Q: The target is a bacterial SRPBCC family protein, or possibly one domain of it: MRIRRRVSIEAAPETVWDVITDLRRASEWAPGFDDYPFISPDWPQQGSKATWRYHAGPLSFDFDLTITESLRGEALQITNRSLFGQGLEVYSFTNSGGITTVWYDGSDQPNEARLIEMMDRTMAGLKTYCERRAKEGSA

The starting binder is a nanobody: QVQLQESGGGLVQPGGSLRLSCAASGSISSSDVVGWYRQAPGKQREPVAISGAFGITRYAEPVKGRFTISRDNAQNKVYLQMNSLKPEDTAVYYCWLVDAGTFEASWGQGTQVTVSS

Here is the predicted structure of the unmutated complex.
């Protein structure tokens, strides 16, 4: 399944990109993204790697992430591998009039309508978080 | 919401075999992750076997070479073939499924396996 989403955020594209790639703080805007047993020292450079550990009750599942394109404020491309298979996630960023549009394109995703709902909540959290951070920085 | 029901447990002598079945109330996608946990009296649940996407399987060290997980997605069933059973395999065995789209977990009620002379 291929999932395409966009969100408009009143923040600089570099701010949005930095929020997305700061894995240690991901849970501040995306609940459930709070366990990263490995983040390579060169994250988020191209070729860098991280592991996200998802907890489903007593079960845990590792998602191995590799950045395949990293242009701050412009582009971010990540492959993931897990027991659920592998996928490709592509982020692109455009800015006009102080509004950044983030375009997300996820391929090889599981065929589940509820994943779309989860992505919408995650994108809304990203918007709120980035806009708050931009306001605090301008004050 | 997927409901899971295990069957096939029972009493068996050391060295014997059992085949556990797990019936799901809904469709199992080829991308879903399914598996078995077990819990012996007074112990925490421990993983036994996992079947991931595209035929990936993993086994806990104590059961490698003796247990085989399989799945029949067309019939919405998961199996655990348990050979060369030992007294330390005595436990309640639980089937579980994690939905690939939502990552929500479902658990069965468990089936007792007892390995005793």
């Amino acid at each position: 399944m291929r999932i395409r989403r966009r969100v408009s955020i009143e923040a600089a594209p570099e701010t949005v990109w930095d929020v997305i790639t700061d894995l240690r703080r991901a849970s501040e805007w995306a609940p459930g993204f709070d366990d990263y047993p490995f983040i390579s020292p060169d994250w988020p450079q191209q070729g860098s790697k991280a592991t996200w550990r998802y907890h489903a009750g007593p079960l845990s599942f590792d998602f191995d992430l590799t950045i395949t394109e990293s242009l701050r404020g412009e582009a971010l491309q990540i492959t993931n591998r897990s027991l659920f298979g592998q996928g490709l996630e592509v982020y692109s960023f455009t800015n006009s009039g102080g509004i950044t549009t983030v375009w997300y394109d996820g391929s090889d995703q599981p065929n589940e309508a509820r994943l779309i709902e989860m992505m919408d909540r995650t994108m809304a959290g990203l918007k709120t978080y980035c806009e708050r951070r931009a306001k605090e920085g301008s004050a | 919401q997927v409901q899971l029901q295990e069957s096939g447990g029972g009493l068996v002598q050391p060295g014997g075999s059992l085949r556990l079945s797990c019936a799901a109330s809904g469709s199992i996608s080829s991308s879903d992750v399914v598996g078995w946990y077990r819990q012996a009296p007074g112990k925490q649940r421990e993983p036994v076997a996992i079947s991931g996407a595209f035929g990936i399987t993993r086994y806990a060290e104590p059961v490698k070479g003796r247990f085989t997980i399989s799945r029949d997605n067309a019939q919405n069933k998961v199996y655990l073939q348990m050979n060369s059973l030992k007294p330390e395999d005595t436990a309640v065995y639980y089937c579980w499924l994690v939905d690939a789209g939502t990552f929500e977990a479902s658990w069965g009620q468990g089936t007792q396996v007892t390995v005793s002379s």

Where do the two meet?

A: The site is a largely hydrophobic patch of target strands and loops, including Tyr54, Leu59, Phe61, Phe63, Leu83 and Phe84, with a helix carrying Arg114 alongside. The nanobody covers it with all three CDR loops and the framework residues Tyr37 and Trp107. Numbering is sequential along each chain and follows no antibody scheme. Every structure and every effect on binding here is a computational judgement of a modelled interface, not a measurement.

Q: Is p.Phe103Leu predicted to make the binder less effective?

A: No, more effective. In CDR3, Phe103 lies against the target's Tyr54, Phe63 and Phe84, and its backbone hydrogen-bonds to that tyrosine. Leucine keeps all this and also reaches the target's Trp52, while binder Tyr37 gains a hydrogen bond to the backbone of target Pro58. A branched side chain may fit this aromatic pocket better than a flat ring. This variant becomes the template, the best design so far, on which further edits are made.

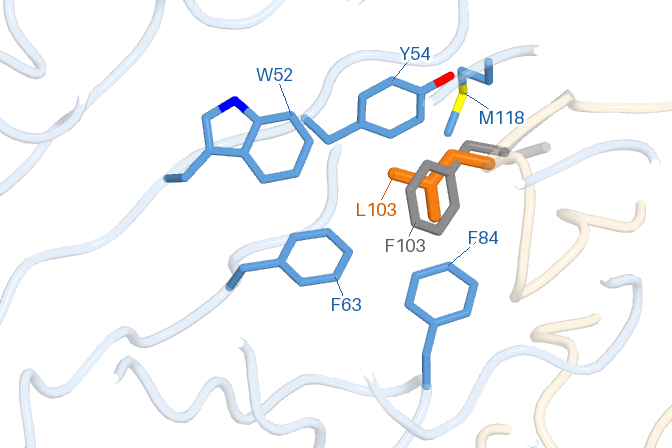
The p.Phe103Leu edit, with the old side chain gray, the new one orange, and target residues Trp52, Tyr54, Phe63, Phe84 and Met118 blue. These views use one predicted model apiece and draw its polar contacts as dashes; the text goes by what most predictions agree on, which may be fewer bonds.

Q: What is p.Val33Leu expected to do to binding?

A: It impairs predicted binding, so valine stays. Either side chain at this CDR1 position rests on the target's Phe61, Leu83 and Phe84. Contacts form elsewhere, including a hydrogen bond from binder Asp99 to target Asn111, but binder Glu104 loses its salt bridge with target Arg114. The extra bulk may nudge the binder out of position.

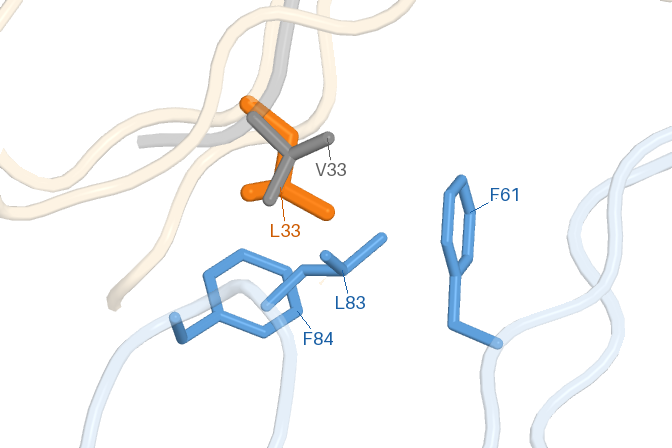
The p.Val33Leu edit beside target Phe61, Leu83 and Phe84.

Q: Would p.Arg58Tyr/p.Thr102Ser/p.Leu103Phe make modelled binding worse or better?

A: Worse, and the template stands. In CDR2, Arg58 grazes target Leu83, whereas tyrosine finds no lasting partner. In CDR3, Ser102 still touches target Arg114 but lacks threonine's hydrogen bond to it, and Phe103 gives up target Trp52. The binder's Tyr37 and Trp107 also come off target Leu59. With the edits made together, none can take the blame alone.

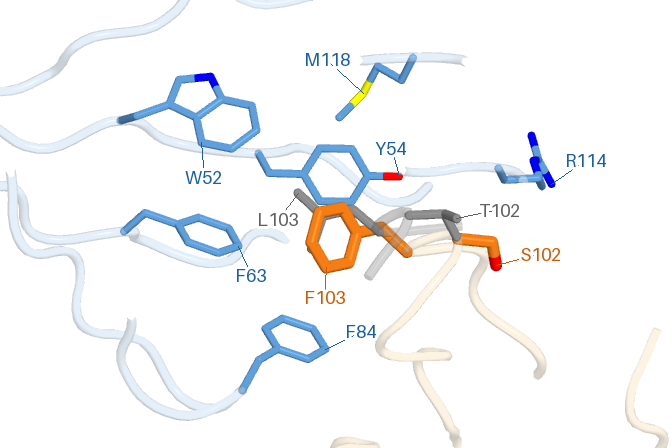
The p.Thr102Ser and p.Leu103Phe edits among target Trp52, Tyr54, Phe63, Phe84, Arg114 and Met118.

Q: Is p.Trp96Asn a predicted gain, a loss, or neutral?

A: A large loss, and it is dropped. Trp96, at the base of CDR3, lies against the target's Leu59 and Phe61. With asparagine, no reliable bound arrangement emerges, so there are no new contacts to describe. A small polar group probably cannot replace the broad ring covering those greasy residues.

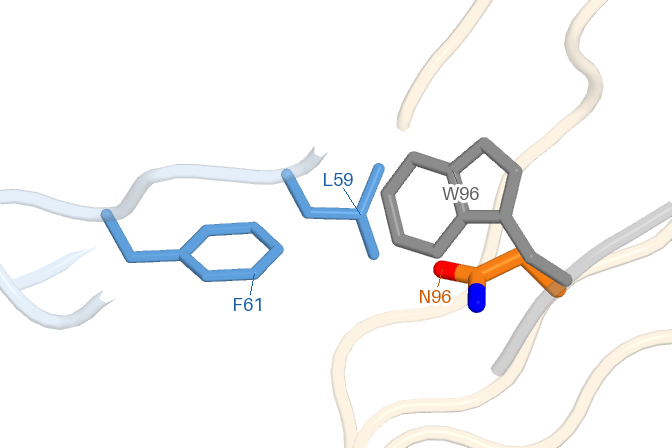
The p.Trp96Asn edit with target Leu59 and Phe61.

Q: After p.Ser31Asp, is the binder predicted to attach better than before?

A: No, less well, so serine remains. Ser31 in CDR1 only brushes target Phe84. Aspartate brushes that residue and target Pro110, while binder Tyr37 loses its hydrogen bond to target Pro58. A negative charge may be unwelcome near a target loop that carries Asp108 and Glu112.

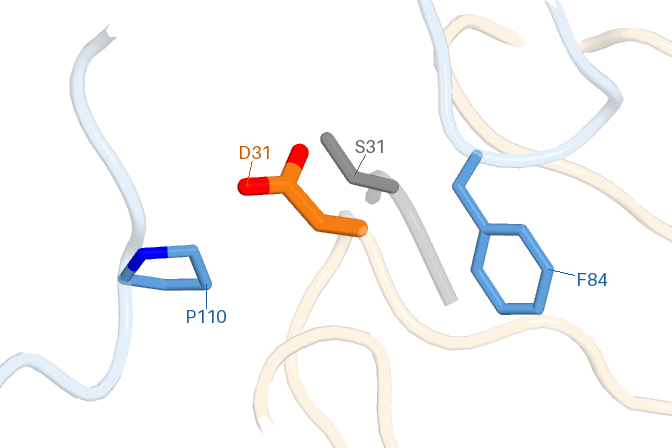
The p.Ser31Asp edit near target Phe84 and Pro110.

Q: Does p.Ile50Arg render the binder less effective in the predictions?

A: Yes, less effective, and it is not kept. Ile50 in CDR2 hardly meets target Leu83. Arginine lies against it and hydrogen-bonds to the backbone of target Ser60. Binder Ile56 also gains contact with that leucine, while binder Phe54 leaves target Gly85. The added contacts do not explain the decline, though placing a charge against a hydrophobic surface may cost more than they return.

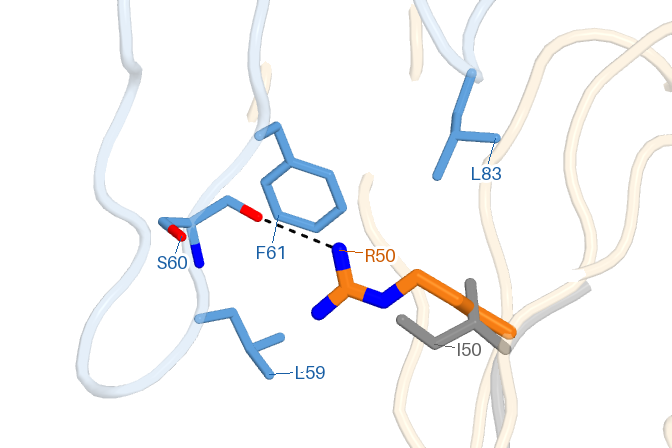
The p.Ile50Arg edit with target Leu59, Ser60, Phe61 and Leu83.

Q: How does p.Phe54Glu affect computed binding?

A: It enhances computed binding and joins the template. The binder's Phe54, in CDR2, rests on target Gly85, while glutamate has no persistent contact. The hydrogen bond from binder Tyr37 to target Pro58 also disappears, so the contacts do not account for the gain. Perhaps this position is exposed enough to suit a charged group better than a ring.

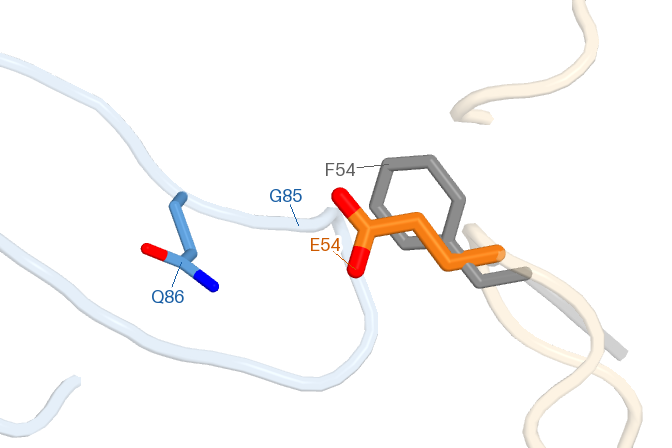
The p.Phe54Glu edit near target Gly85 and Gln86.

Q: Would p.Ser29Leu/p.Val33Thr/p.Ala105Tyr be expected to make binding worse or better?

A: Much worse, and none of it carries forward. The binder sits differently on the target. Position 29 in CDR1 stays clear of the target either way, but Thr33 meets target Glu112 in place of valine's Phe61, Leu83 and Phe84. In CDR3, Ala105 only skims target Ala56, whereas tyrosine touches the target's Ala56, Gly57 and Arg114 and hydrogen-bonds to its Tyr54. Lost hydrophobic packing or the bulky ring could drive the shift, but the edits cannot be separated.

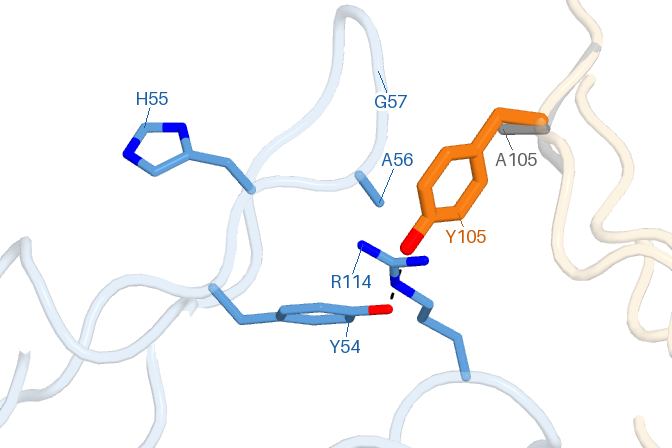
The p.Ala105Tyr edit, with the old binder laid onto the new pose, beside target Tyr54, His55, Ala56, Gly57 and Arg114.

Q: Does p.Glu54Tyr count as gain, loss or neutral for predicted binding?

A: Loss, so glutamate stays. Tyrosine restores the contact with target Gly85 that phenylalanine makes and glutamate lacks. Both aromatic residues trail glutamate, which suggests that a ring laid on this glycine is of little value.

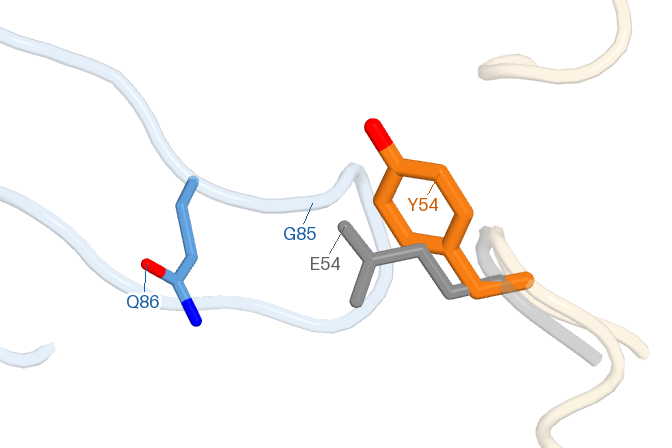
The p.Glu54Tyr edit near target Gly85 and Gln86.

Q: With p.Trp96Asp, does the modelled binder attach better?

A: No, far less well, and the template keeps tryptophan. Its packing against target Leu59 and Phe61 again gives way to a complex that cannot be modelled with confidence. Neutral asparagine and charged aspartate fare alike, so the likely cause is the missing hydrophobic bulk more than the charge.

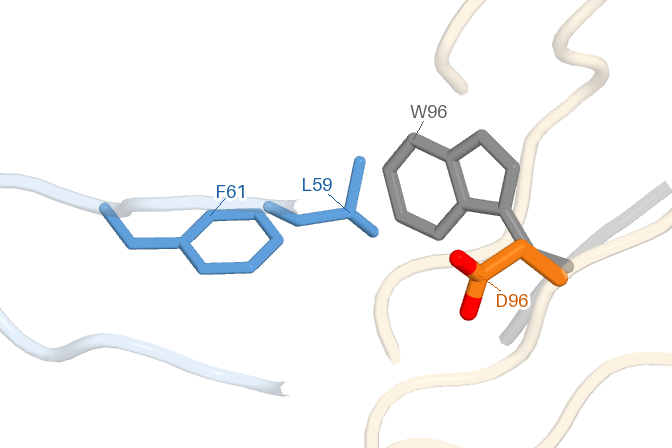
The p.Trp96Asp edit with target Leu59 and Phe61.

Q: Is the binder expected to be less effective with p.Gly52Ala?

A: No, more effective, and alanine enters the template. Gly52 in CDR2 barely reaches target Leu83, while the added methyl group settles against it. This plausibly fills a small gap. It may also steady the loop next to binder Ala53, whose backbone hydrogen-bonds to that of the same leucine.

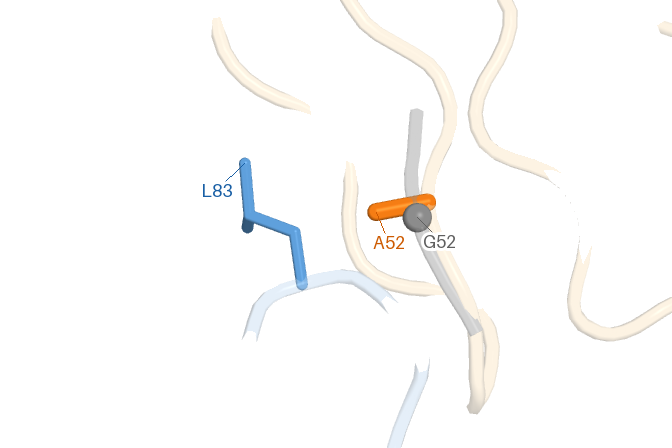
The p.Gly52Ala edit beside target Leu83.

Q: What does p.Leu103Phe, on its own, do to predicted binding?

A: It impairs predicted binding severely, so leucine stays. Phenylalanine retains the target's Tyr54, Phe63 and Phe84 and the backbone hydrogen bond, but loses target Trp52, and binder Thr102 parts from target Met118. The ring may seat CDR3 less snugly. Leucine is thus favored at this position in both the starting design and the current template.

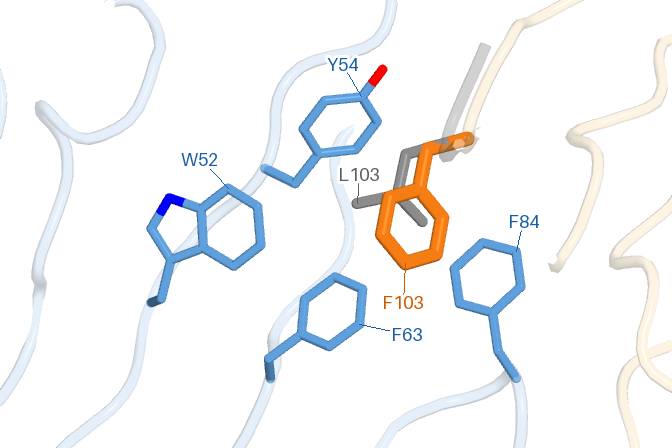
The p.Leu103Phe edit among target Trp52, Tyr54, Phe63 and Phe84.

Q: Would p.Ala105Leu make computed binding worse or better?

A: Neither, and the template is unchanged. Where alanine skims target Ala56, leucine lies against both Ala56 and Leu59. Binder Tyr37 gains contact with that target leucine as binder Trp107 loses it, so the packing may simply be redistributed.

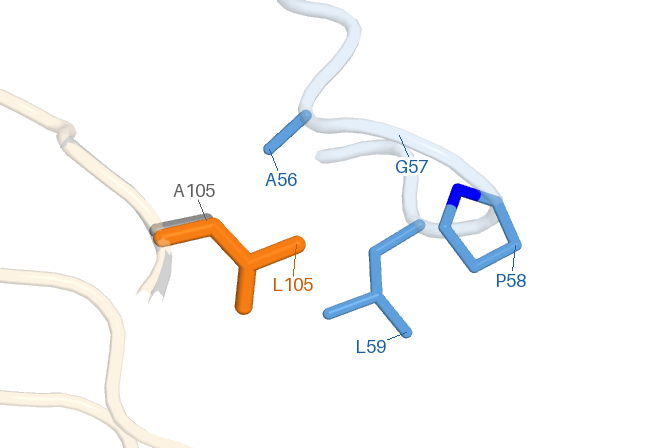
The p.Ala105Leu edit along target Ala56, Gly57, Pro58 and Leu59.

Q: Is p.Ser31Asn/p.Ala100Gly/p.Ala105Leu a gain, a loss or neutral in the predictions?

A: A gain, and all three edits pass into the template. Asn31 keeps serine's light touch on target Phe84 and also grazes target Asp108. In CDR3, Gly100 only brushes the Phe84 that alanine rests on. Leu105 again covers target Ala56 and Leu59, with the same exchange between binder Tyr37 and Trp107. Since that edit alone is neutral, the gain seems to need one or both of the others, though the contacts do not show which or why.

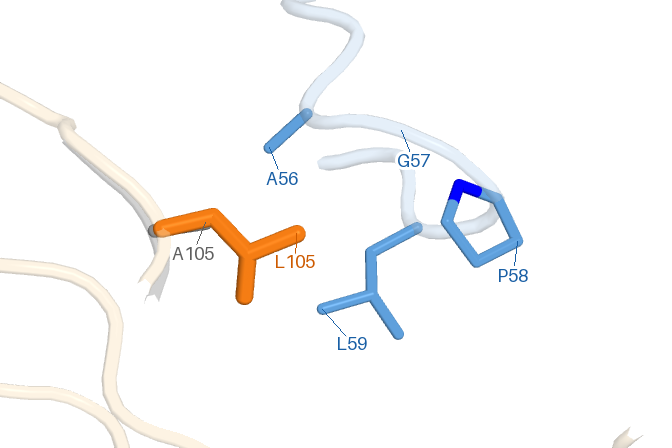
The p.Ala105Leu edit of this variant, along target Ala56, Gly57, Pro58 and Leu59.

Q: Does p.Asn31Glu leave the binder attaching better, as modelled?

A: No, less well, so asparagine is retained. Glutamate still brushes target Phe84 but no longer target Asp108, and binder Leu105 slips off target Leu59. Both acidic residues at position 31 do worse than the neutral ones they replace, consistent with repulsion from the target's acidic loop.

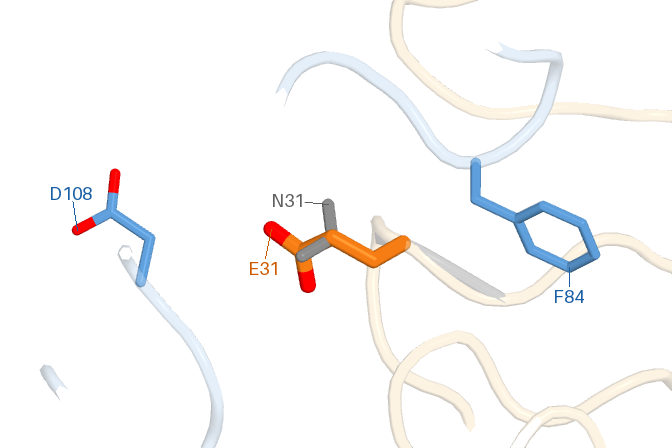
The p.Asn31Glu edit near target Phe84 and Asp108.

Q: Is p.Val98Leu predicted to render the binder less effective?

A: Yes, far less effective, and valine stays. Val98 in CDR3 sits against the target's Phe61 and Phe84. Leucine keeps both and adds target Tyr54, so no lost contact explains the result. As at position 33, the longer side chain may crowd a space that valine already fills.

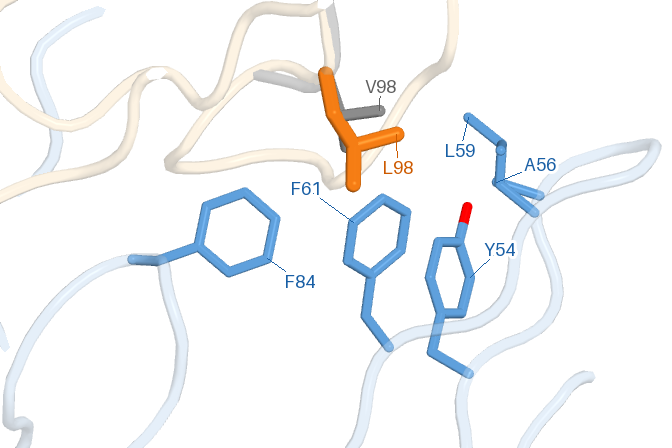
The p.Val98Leu edit among target Tyr54, Ala56, Leu59, Phe61 and Phe84.

Q: Which design is best overall?

A: The one carrying p.Ser31Asn/p.Gly52Ala/p.Phe54Glu/p.Ala100Gly/p.Phe103Leu/p.Ala105Leu. It is predicted to bind far better than the starting nanobody, and its interface is modelled with confidence. Its sequence is: QVQLQESGGGLVQPGGSLRLSCAASGSISSNDVVGWYRQAPGKQREPVAISAAEGITRYAEPVKGRFTISRDNAQNKVYLQMNSLKPEDTAVYYCWLVDGGTLELSWGQGTQVTVSS

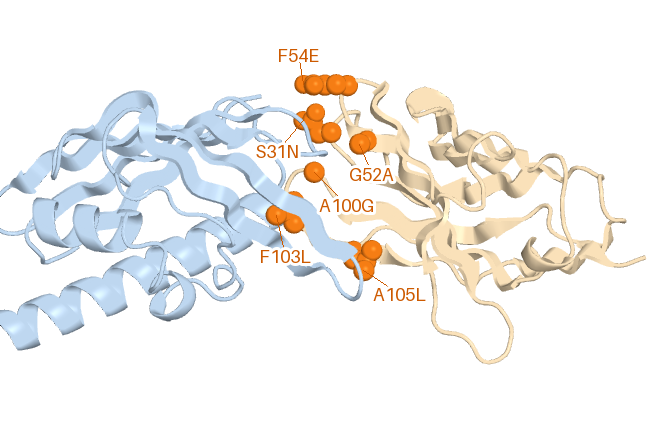
The whole final complex, with the target pale blue, the binder pale orange, and side chains that differ from the start as orange spheres.

Q: What does this target want from a binder?

A: The predictions favor a hydrophobic core of closely matched sizes. The binder's Trp96 covers target Leu59 and Phe61, its Val33 and Val98 fit against Phe61 and Phe84, and its Leu103 fills the pocket of target Trp52, Tyr54, Phe63 and Phe84. A small Ala52 suits target Leu83, beside the backbone hydrogen bond from binder Ala53.

Around that core, the favored design lays Tyr37, Leu105 and Trp107 along the target's Ala56 to Leu59 stretch. It meets the target helix with Thr102 on Leu115 and Met118, and with a salt bridge from Glu104 to Arg114. Binder Asp99 remains close to the like-charged target Glu112, a possible weakness that no variant tests.

On the binder, the predictions argue against small polar residues at 96, leucine at 33 or 98, phenylalanine at 103, arginine at 50 and acidic residues at 31, and they prefer glutamate to an aromatic ring at 54. Throughout, they appear to favor good fit over extra contacts.